User: The target is a GyrI-like small molecule binding domain-containing protein from a Methanophagales archaeon.

Target sequence: MKLAESGEVKVKTTKPQEVAFAVHKGSYQKLGEVFGKLVQWMEENRYAIVGPSVTVCYNDPHTTPEEELVSECQFPVRKRR

Starting minibinder: SNNMLDVEISKENGKLYLSIQGEKYRISKKYKNPFEVNSMVLGAYAKGDREELRRVLKKVLSELSDEEIDEIVDVMLSVSGPVVAVMNLPPYQ

Predicted complex (target, then binder):
């Protein structure tokens, strides 16, 4: 495994990645609960986590009412045999 | 660019770190659950209340001085737009 040199810019193509995800509407303070439900669902459905989780918060929370905030919690996964 | 807040939580050598806009800070040892920290920080940021964000960051980054915390708060509150938060943790914890 070779890292690119410092300051070097490159292009690479990555392969498709399955993602287990849940959309959350409301306060970001509830995101831990959303991730908890995701993990439980993955365990029950035999998916393994294979990388970093991601939270995408689609709105600017400073100009969006709290109840209208939309976020998406994601885990990259692979189905277990 | 200040069009997106970029948050990362990572774990290196058993220690948790919080990165805000590419600057990395040690998370207080009292916090073991990175998902808890993620929701605390994002929740506080979303409120738009400087004092609430300051209070939460002082708890999470308890080794930083008040001045260092205020600088982070200033950076975070200068951002307009969406948030991307990544938890870069060892797989299969």
């Amino acid at each position: 495994m070779k890292l690119a040199e410092s300051g070097e810019v490159k292009v690479k193509t990555t392969k498709p990645q399955e993602v287990a995800f849940a959309v959350h509407k409301g306060s970001y303070q509830k995101l831990g609960e959303v991730f908890g439900k995701l993990v439980q669902w993955m365990e029950e459905n035999r998916y393994a986590i294979v990388g970093p989780s991601v939270t995408v918060c689609y709105n600017d929370p400073h100009t969006t009412p709290e109840e209208e905030l939309v976020s998406e919690c994601q885990f990259p996964v692979r189905k277990r045999r | 660019s200040n069009n997106m807040l970029d948050v990362e939580i990572s774990k290196e050598n058993g220690k948790l770190y919080l990165s805000i806009q590419g600057e990395k800070y040690r998370i207080s040892k009292k916090y073991k659950n990175p998902f808890e920290v993620n929701s605390m920080v994002l929740g506080a940021y979303a409120k738009g209340d400087r004092e609430e964000l300051r209070r939460v960051l002082k708890k999470v980054l308890s080794e930083l001085s008040d001045e260092e915390i205020d600088e982070i708060v200033d950076v975070m509150l200068s951002v307009s737009g969406p948030v991307v938060a990544v938890m870069n943790l060892p797989p299969y914890q």

Model: All structures and binding outcomes here are predicted, not measured.

User: What does the binder replacement L42W do in the first round?

Model: It is inferior by the score, so the starting design remains the template, the best design so far. In the binder's first helix, L42 rests against target Y28. With tryptophan, the binder has no reliable predicted placement, which suggests that the double ring is too bulky here.

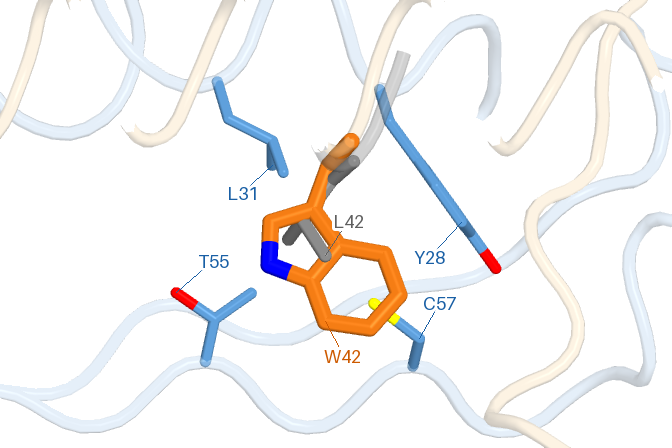
L42W laid onto the earlier pose, with the old side chain gray, the new one orange, and target Y28, L31, T55 and C57 blue. Throughout, dashed lines are the polar contacts of just the one model drawn; the discussion ignores those that don't recur across predictions.

User: What about F35N in the same helix?

Model: By the score, it is inferior to the template. Binder F35 nestles against two target phenylalanines, F35 and F75. Asparagine leaves the docking uncertain, probably because a small polar amide cannot cover this hydrophobic patch.

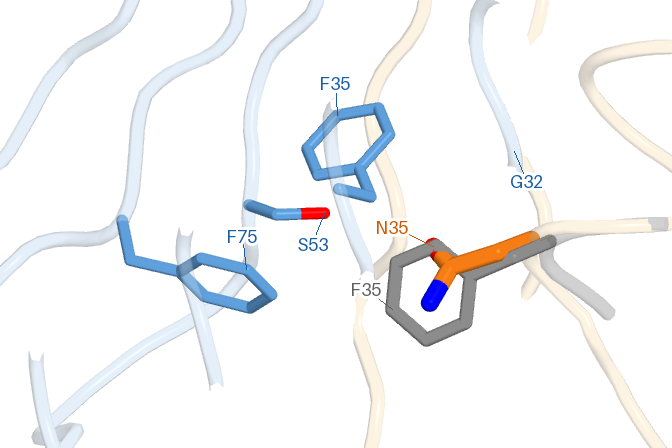
F35N beside target G32, F35, S53 and F75.

User: And F35Y?

Model: The score puts it about level with the template, which stays unchanged. Tyrosine still meets target F35 and F75, consistent with an aromatic ring suiting the patch. Elsewhere, binder M87 loses its contact with target F35, and binder N88 its contact with target P52.

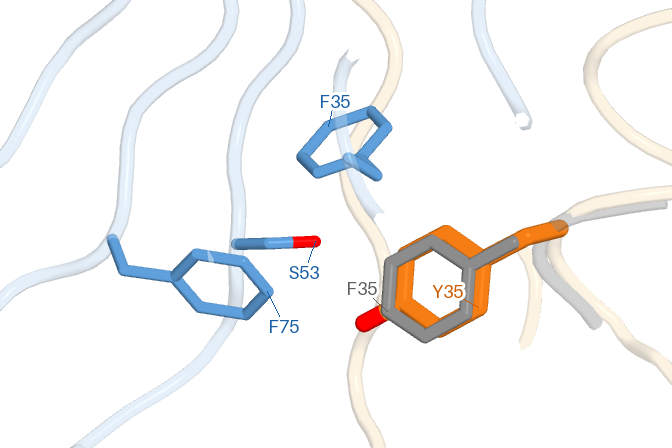
F35Y with target F35, S53 and F75.

User: How does Y45W fare, farther along that helix?

Model: This replacement is inferior by the score. Binder Y45 lies against target P61 and H62, and its backbone hydrogen-bonds to H62. Tryptophan yields no dependable complex, so its differently shaped ring may fit this target loop poorly.

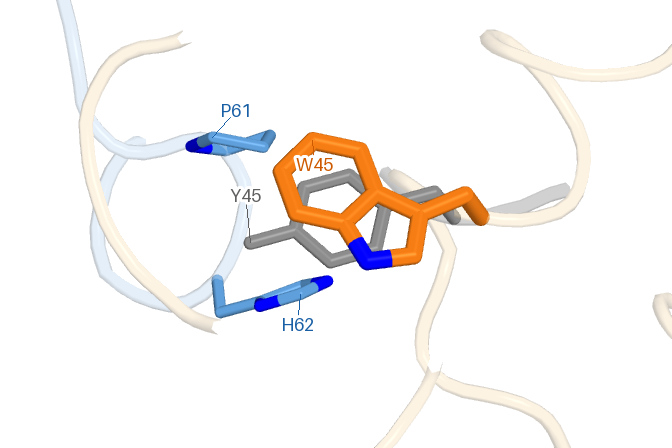
Y45W next to target P61 and H62.

User: What happens with Y92F, in the loop at the binder's tail?

Model: It is roughly equal by the score and is not adopted. Phenylalanine touches target I49 just as tyrosine does, so the hydroxyl appears to add little in this template.

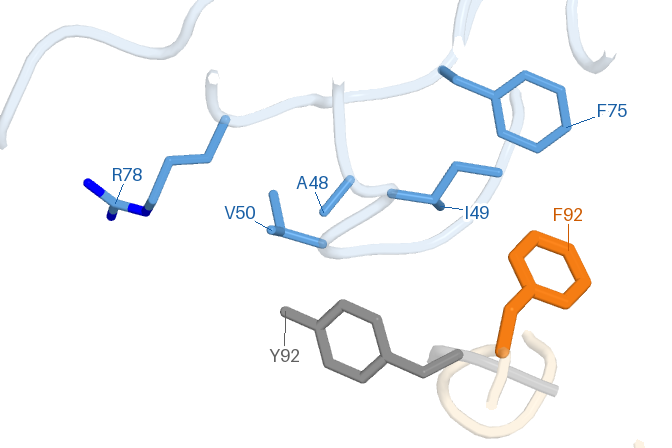
Y92F with target A48, I49, V50, F75 and R78.

User: And S80M, in the loop before the binder's fourth strand?

Model: The score is essentially unchanged, so serine stays. Either side chain only grazes target D60. Binder S39 gains a hydrogen bond to the backbone of target G32, and binder Y92 adds contacts with target G51 and P52, but these bring no clear advantage.

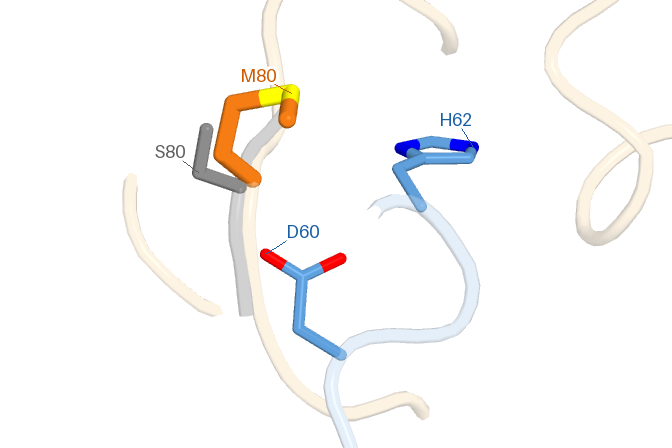
S80M near target D60 and H62.

User: What does L77Y do in the binder's third helix?

Model: It comes out inferior by the score. Binder L77 only brushes target H62, yet with tyrosine the binder cannot be placed reliably. So marginal a contact does not explain the result.

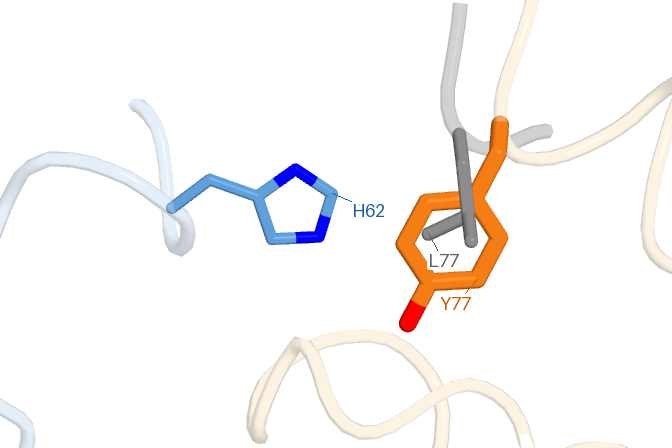
L77Y alongside target H62.

User: What if Y92G removes the side chain in the tail?

Model: The result is about even by the score, and the template keeps tyrosine. Glycine gives up the contact with target I49 and makes no lasting one of its own. At this stage, that contact seems dispensable.

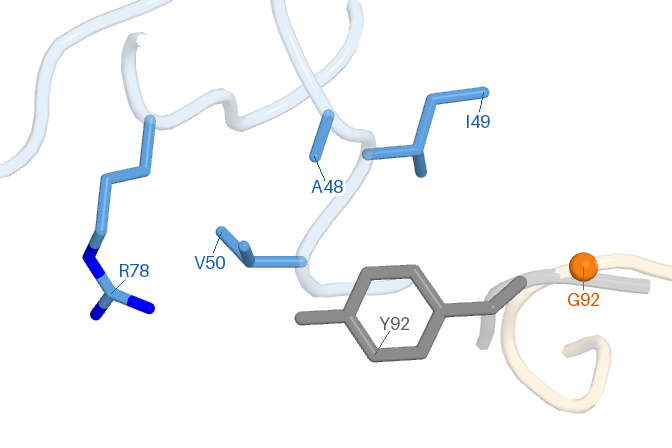
Y92G with target A48, I49, V50 and R78.

User: How does V84I do, in the binder's fourth strand?

Model: It is superior by the score and becomes the template. Valine only skims target V54 and T55, whereas isoleucine settles against target V56. Both have the branched shape that suits a strand, and the extra carbon plausibly supplies the reach for closer packing.

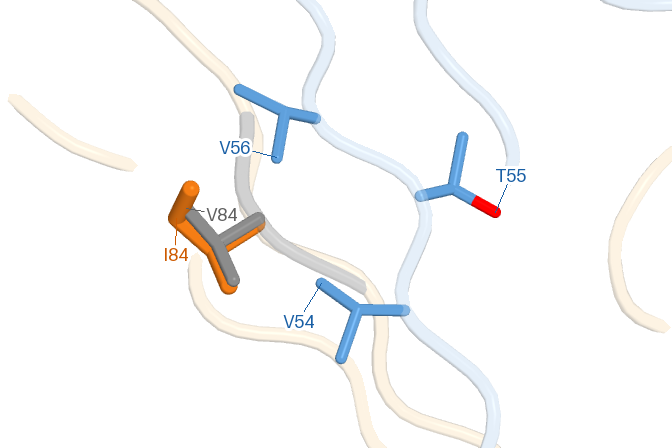
V84I beside target V54, T55 and V56.

User: With V84I in place, what does F35Y do?

Model: This time it is inferior by the score. The ring still meets target F35 and F75, while binder M87 trades its packing against target F35 for target S53. M87 also loses that contact in the earlier, neutral F35Y round, so the loss alone cannot explain the difference. The same replacement can fare differently on different templates.

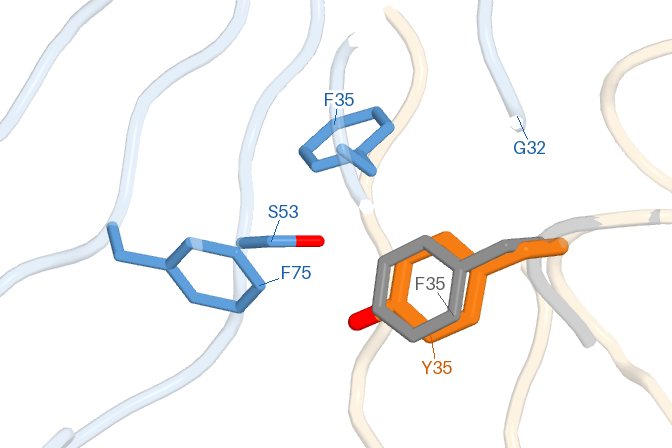
F35Y among target G32, F35, S53 and F75.

User: What about E51K in the binder's second helix?

Model: The charge reversal is superior by the score, so the template now carries E51K/V84I. Neither glutamate nor lysine makes a persistent contact with the target, which leaves the gain unexplained by the interface.

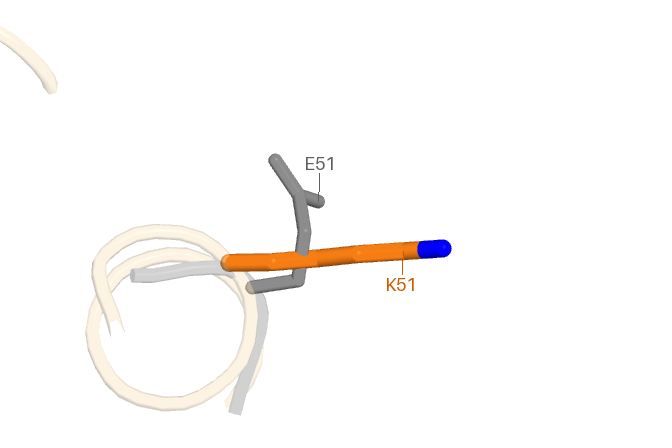
E51K, with no target residue close enough to be drawn.

User: And Y45F, back in the first helix?

Model: By the score, it is far inferior. Binder Y45 sits against target P61 and H62, and without its hydroxyl no trustworthy pose emerges. Its hydrogen bond to H62 uses the backbone, which phenylalanine shares, so the contacts do not reveal why the hydroxyl seems so important.

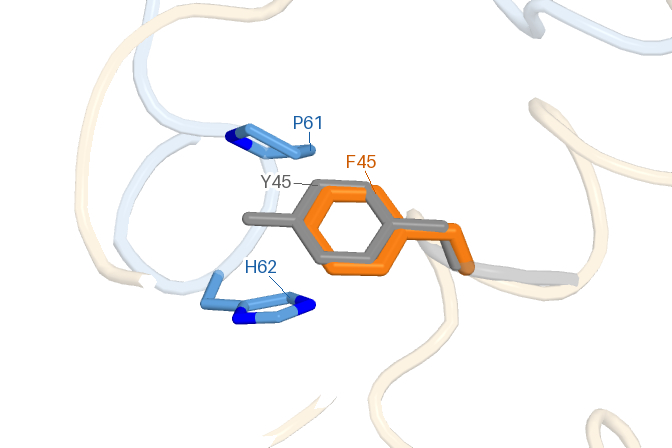
Y45F facing target P61 and H62.

User: What does Y92R do to the present template?

Model: It is inferior by the score. Binder Y92 now lies along target I49, V50, G51 and P52, a broader footprint than at the start. Arginine holds none of them steadily, perhaps because a flexible, charged chain is a poor match for this nonpolar stretch.

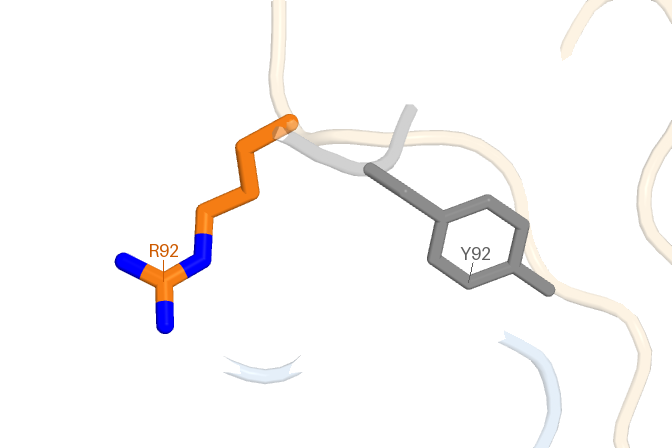
Y92R, with the old binder laid onto the new pose and no target residue close enough to be drawn.

User: How about V83Q in the fourth strand?

Model: That replacement is inferior by a wide margin in the score. Like valine, glutamine touches target C57 and pairs with it through a backbone hydrogen bond. However, binder P82 loses target Y58, and binder I84 loses target V56. A longer, polar side chain may unsettle its neighbors even while the backbone pairing survives.

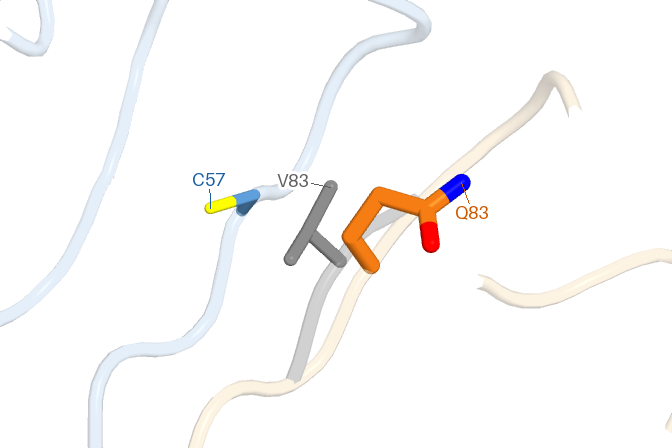
V83Q against target C57.

User: What comes of A46Y in the first helix?

Model: The score marks it as far inferior. The methyl group of binder A46 tucks against target Y28 and P61. With tyrosine the prediction settles on no convincing arrangement, most likely because there is too little room for a ring.

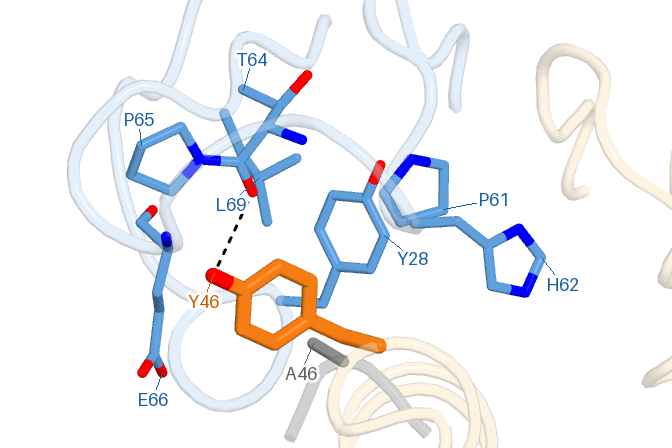
A46Y with target Y28, P61, H62, T64, P65, E66 and L69.

User: And Y92N in the tail?

Model: It is greatly inferior by the score. Asparagine keeps none of tyrosine's contacts along target I49 to P52. Glycine is tolerated in the starting design, so the ring may matter only once it covers this wider surface, though glycine is untested in the present template.

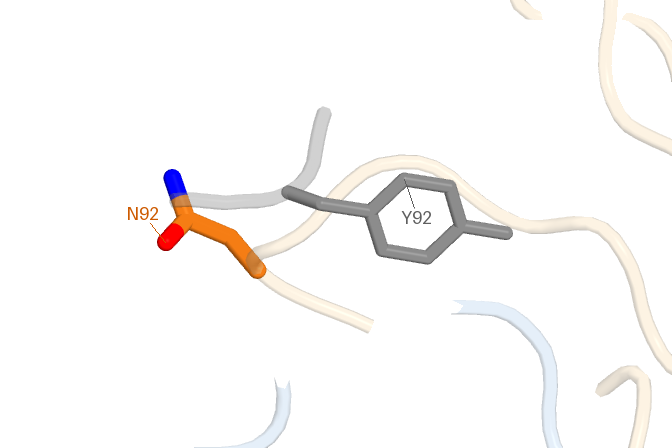
Y92N, with the old binder laid onto the new pose and no target residue near enough to be drawn.

User: How does M87Y fare in the fourth strand?

Model: By the score, it is far inferior to the template. Binder M87 leans on target F35, and its backbone hydrogen-bonds to that of target S53. With tyrosine, the binder's position becomes uncertain, possibly because a rigid ring cannot follow the contours that flexible methionine fits.

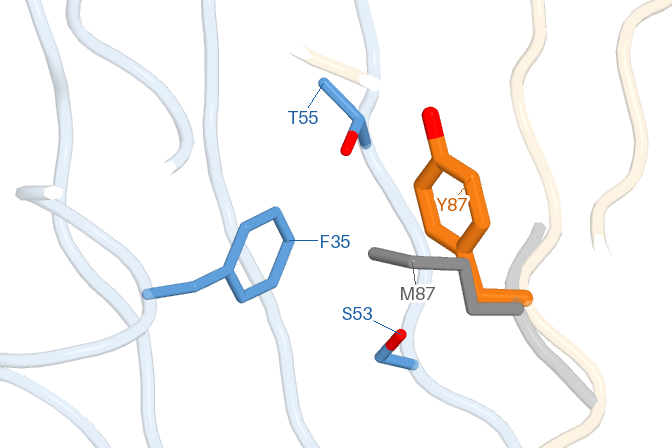
M87Y with target F35, S53 and T55.

User: What does V83I do in the same strand?

Model: It is far superior by the score and joins the template. Isoleucine keeps both the backbone hydrogen bond and the packing with target C57, and it also reaches target P61. In the first helix, binder N38 gains a hydrogen bond to target T55, binder S39 meets target L31, and binder L42 meets target T55, although binder I84 loses target V56. Compared with glutamine, this suggests that extra size helps here when it is branched and hydrophobic, perhaps by seating helix and strand together more snugly.

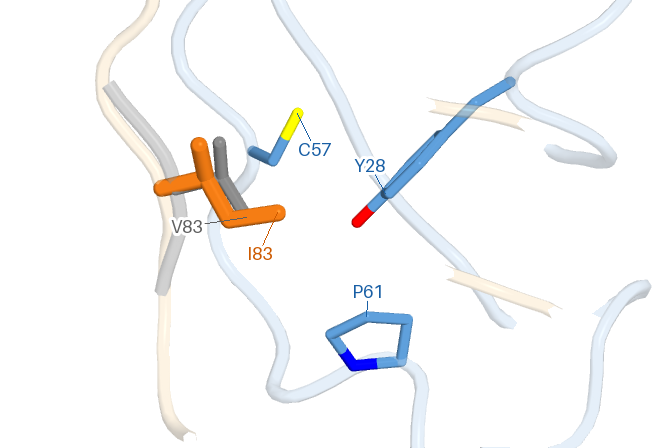
V83I with target Y28, C57 and P61.

User: Which design is best overall?

Model: E51K/V83I/V84I is far superior to the start by the score, and its interface is predicted with confidence.

Final sequence: SNNMLDVEISKENGKLYLSIQGEKYRISKKYKNPFEVNSMVLGAYAKGDRKELRRVLKKVLSELSDEEIDEIVDVMLSVSGPIIAVMNLPPYQ

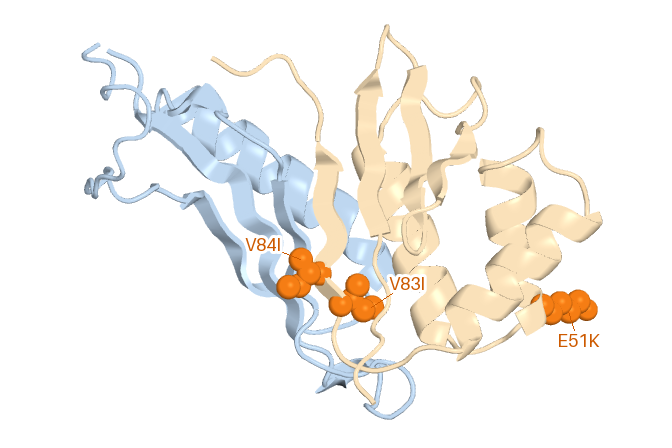
The whole final complex, with the target pale blue, the binder pale orange, and the side chains of E51K/V83I/V84I as orange spheres.

User: What does this target want from a binder?

Model: The predictions favor a strand and a helix working together. The backbones of binder I83, A85 and M87 pair with target C57, T55 and S53, while binder G81 and P82 engage target D60 and Y58. Isoleucine is preferred at binder positions 83 and 84, and flexible methionine at 87.

On the helix, they favor phenylalanine at binder 35 for target F35 and F75, leucine at 42 and small alanine at 46 against target Y28, and specifically tyrosine at 45 for target P61 and H62. Polar contacts come from binder N38 with target T55 and a salt bridge between binder K47 and target E66. In the later templates, binder Y92 is worth keeping over target I49 to P52. Binder K51 and L77 are also favored, without a clear explanation from the contacts.

The predictions disfavor bulky rings at binder 42, 46, 77 and 87, other aromatics at 45, polar amides at 35 and 83, and arginine or asparagine at 92.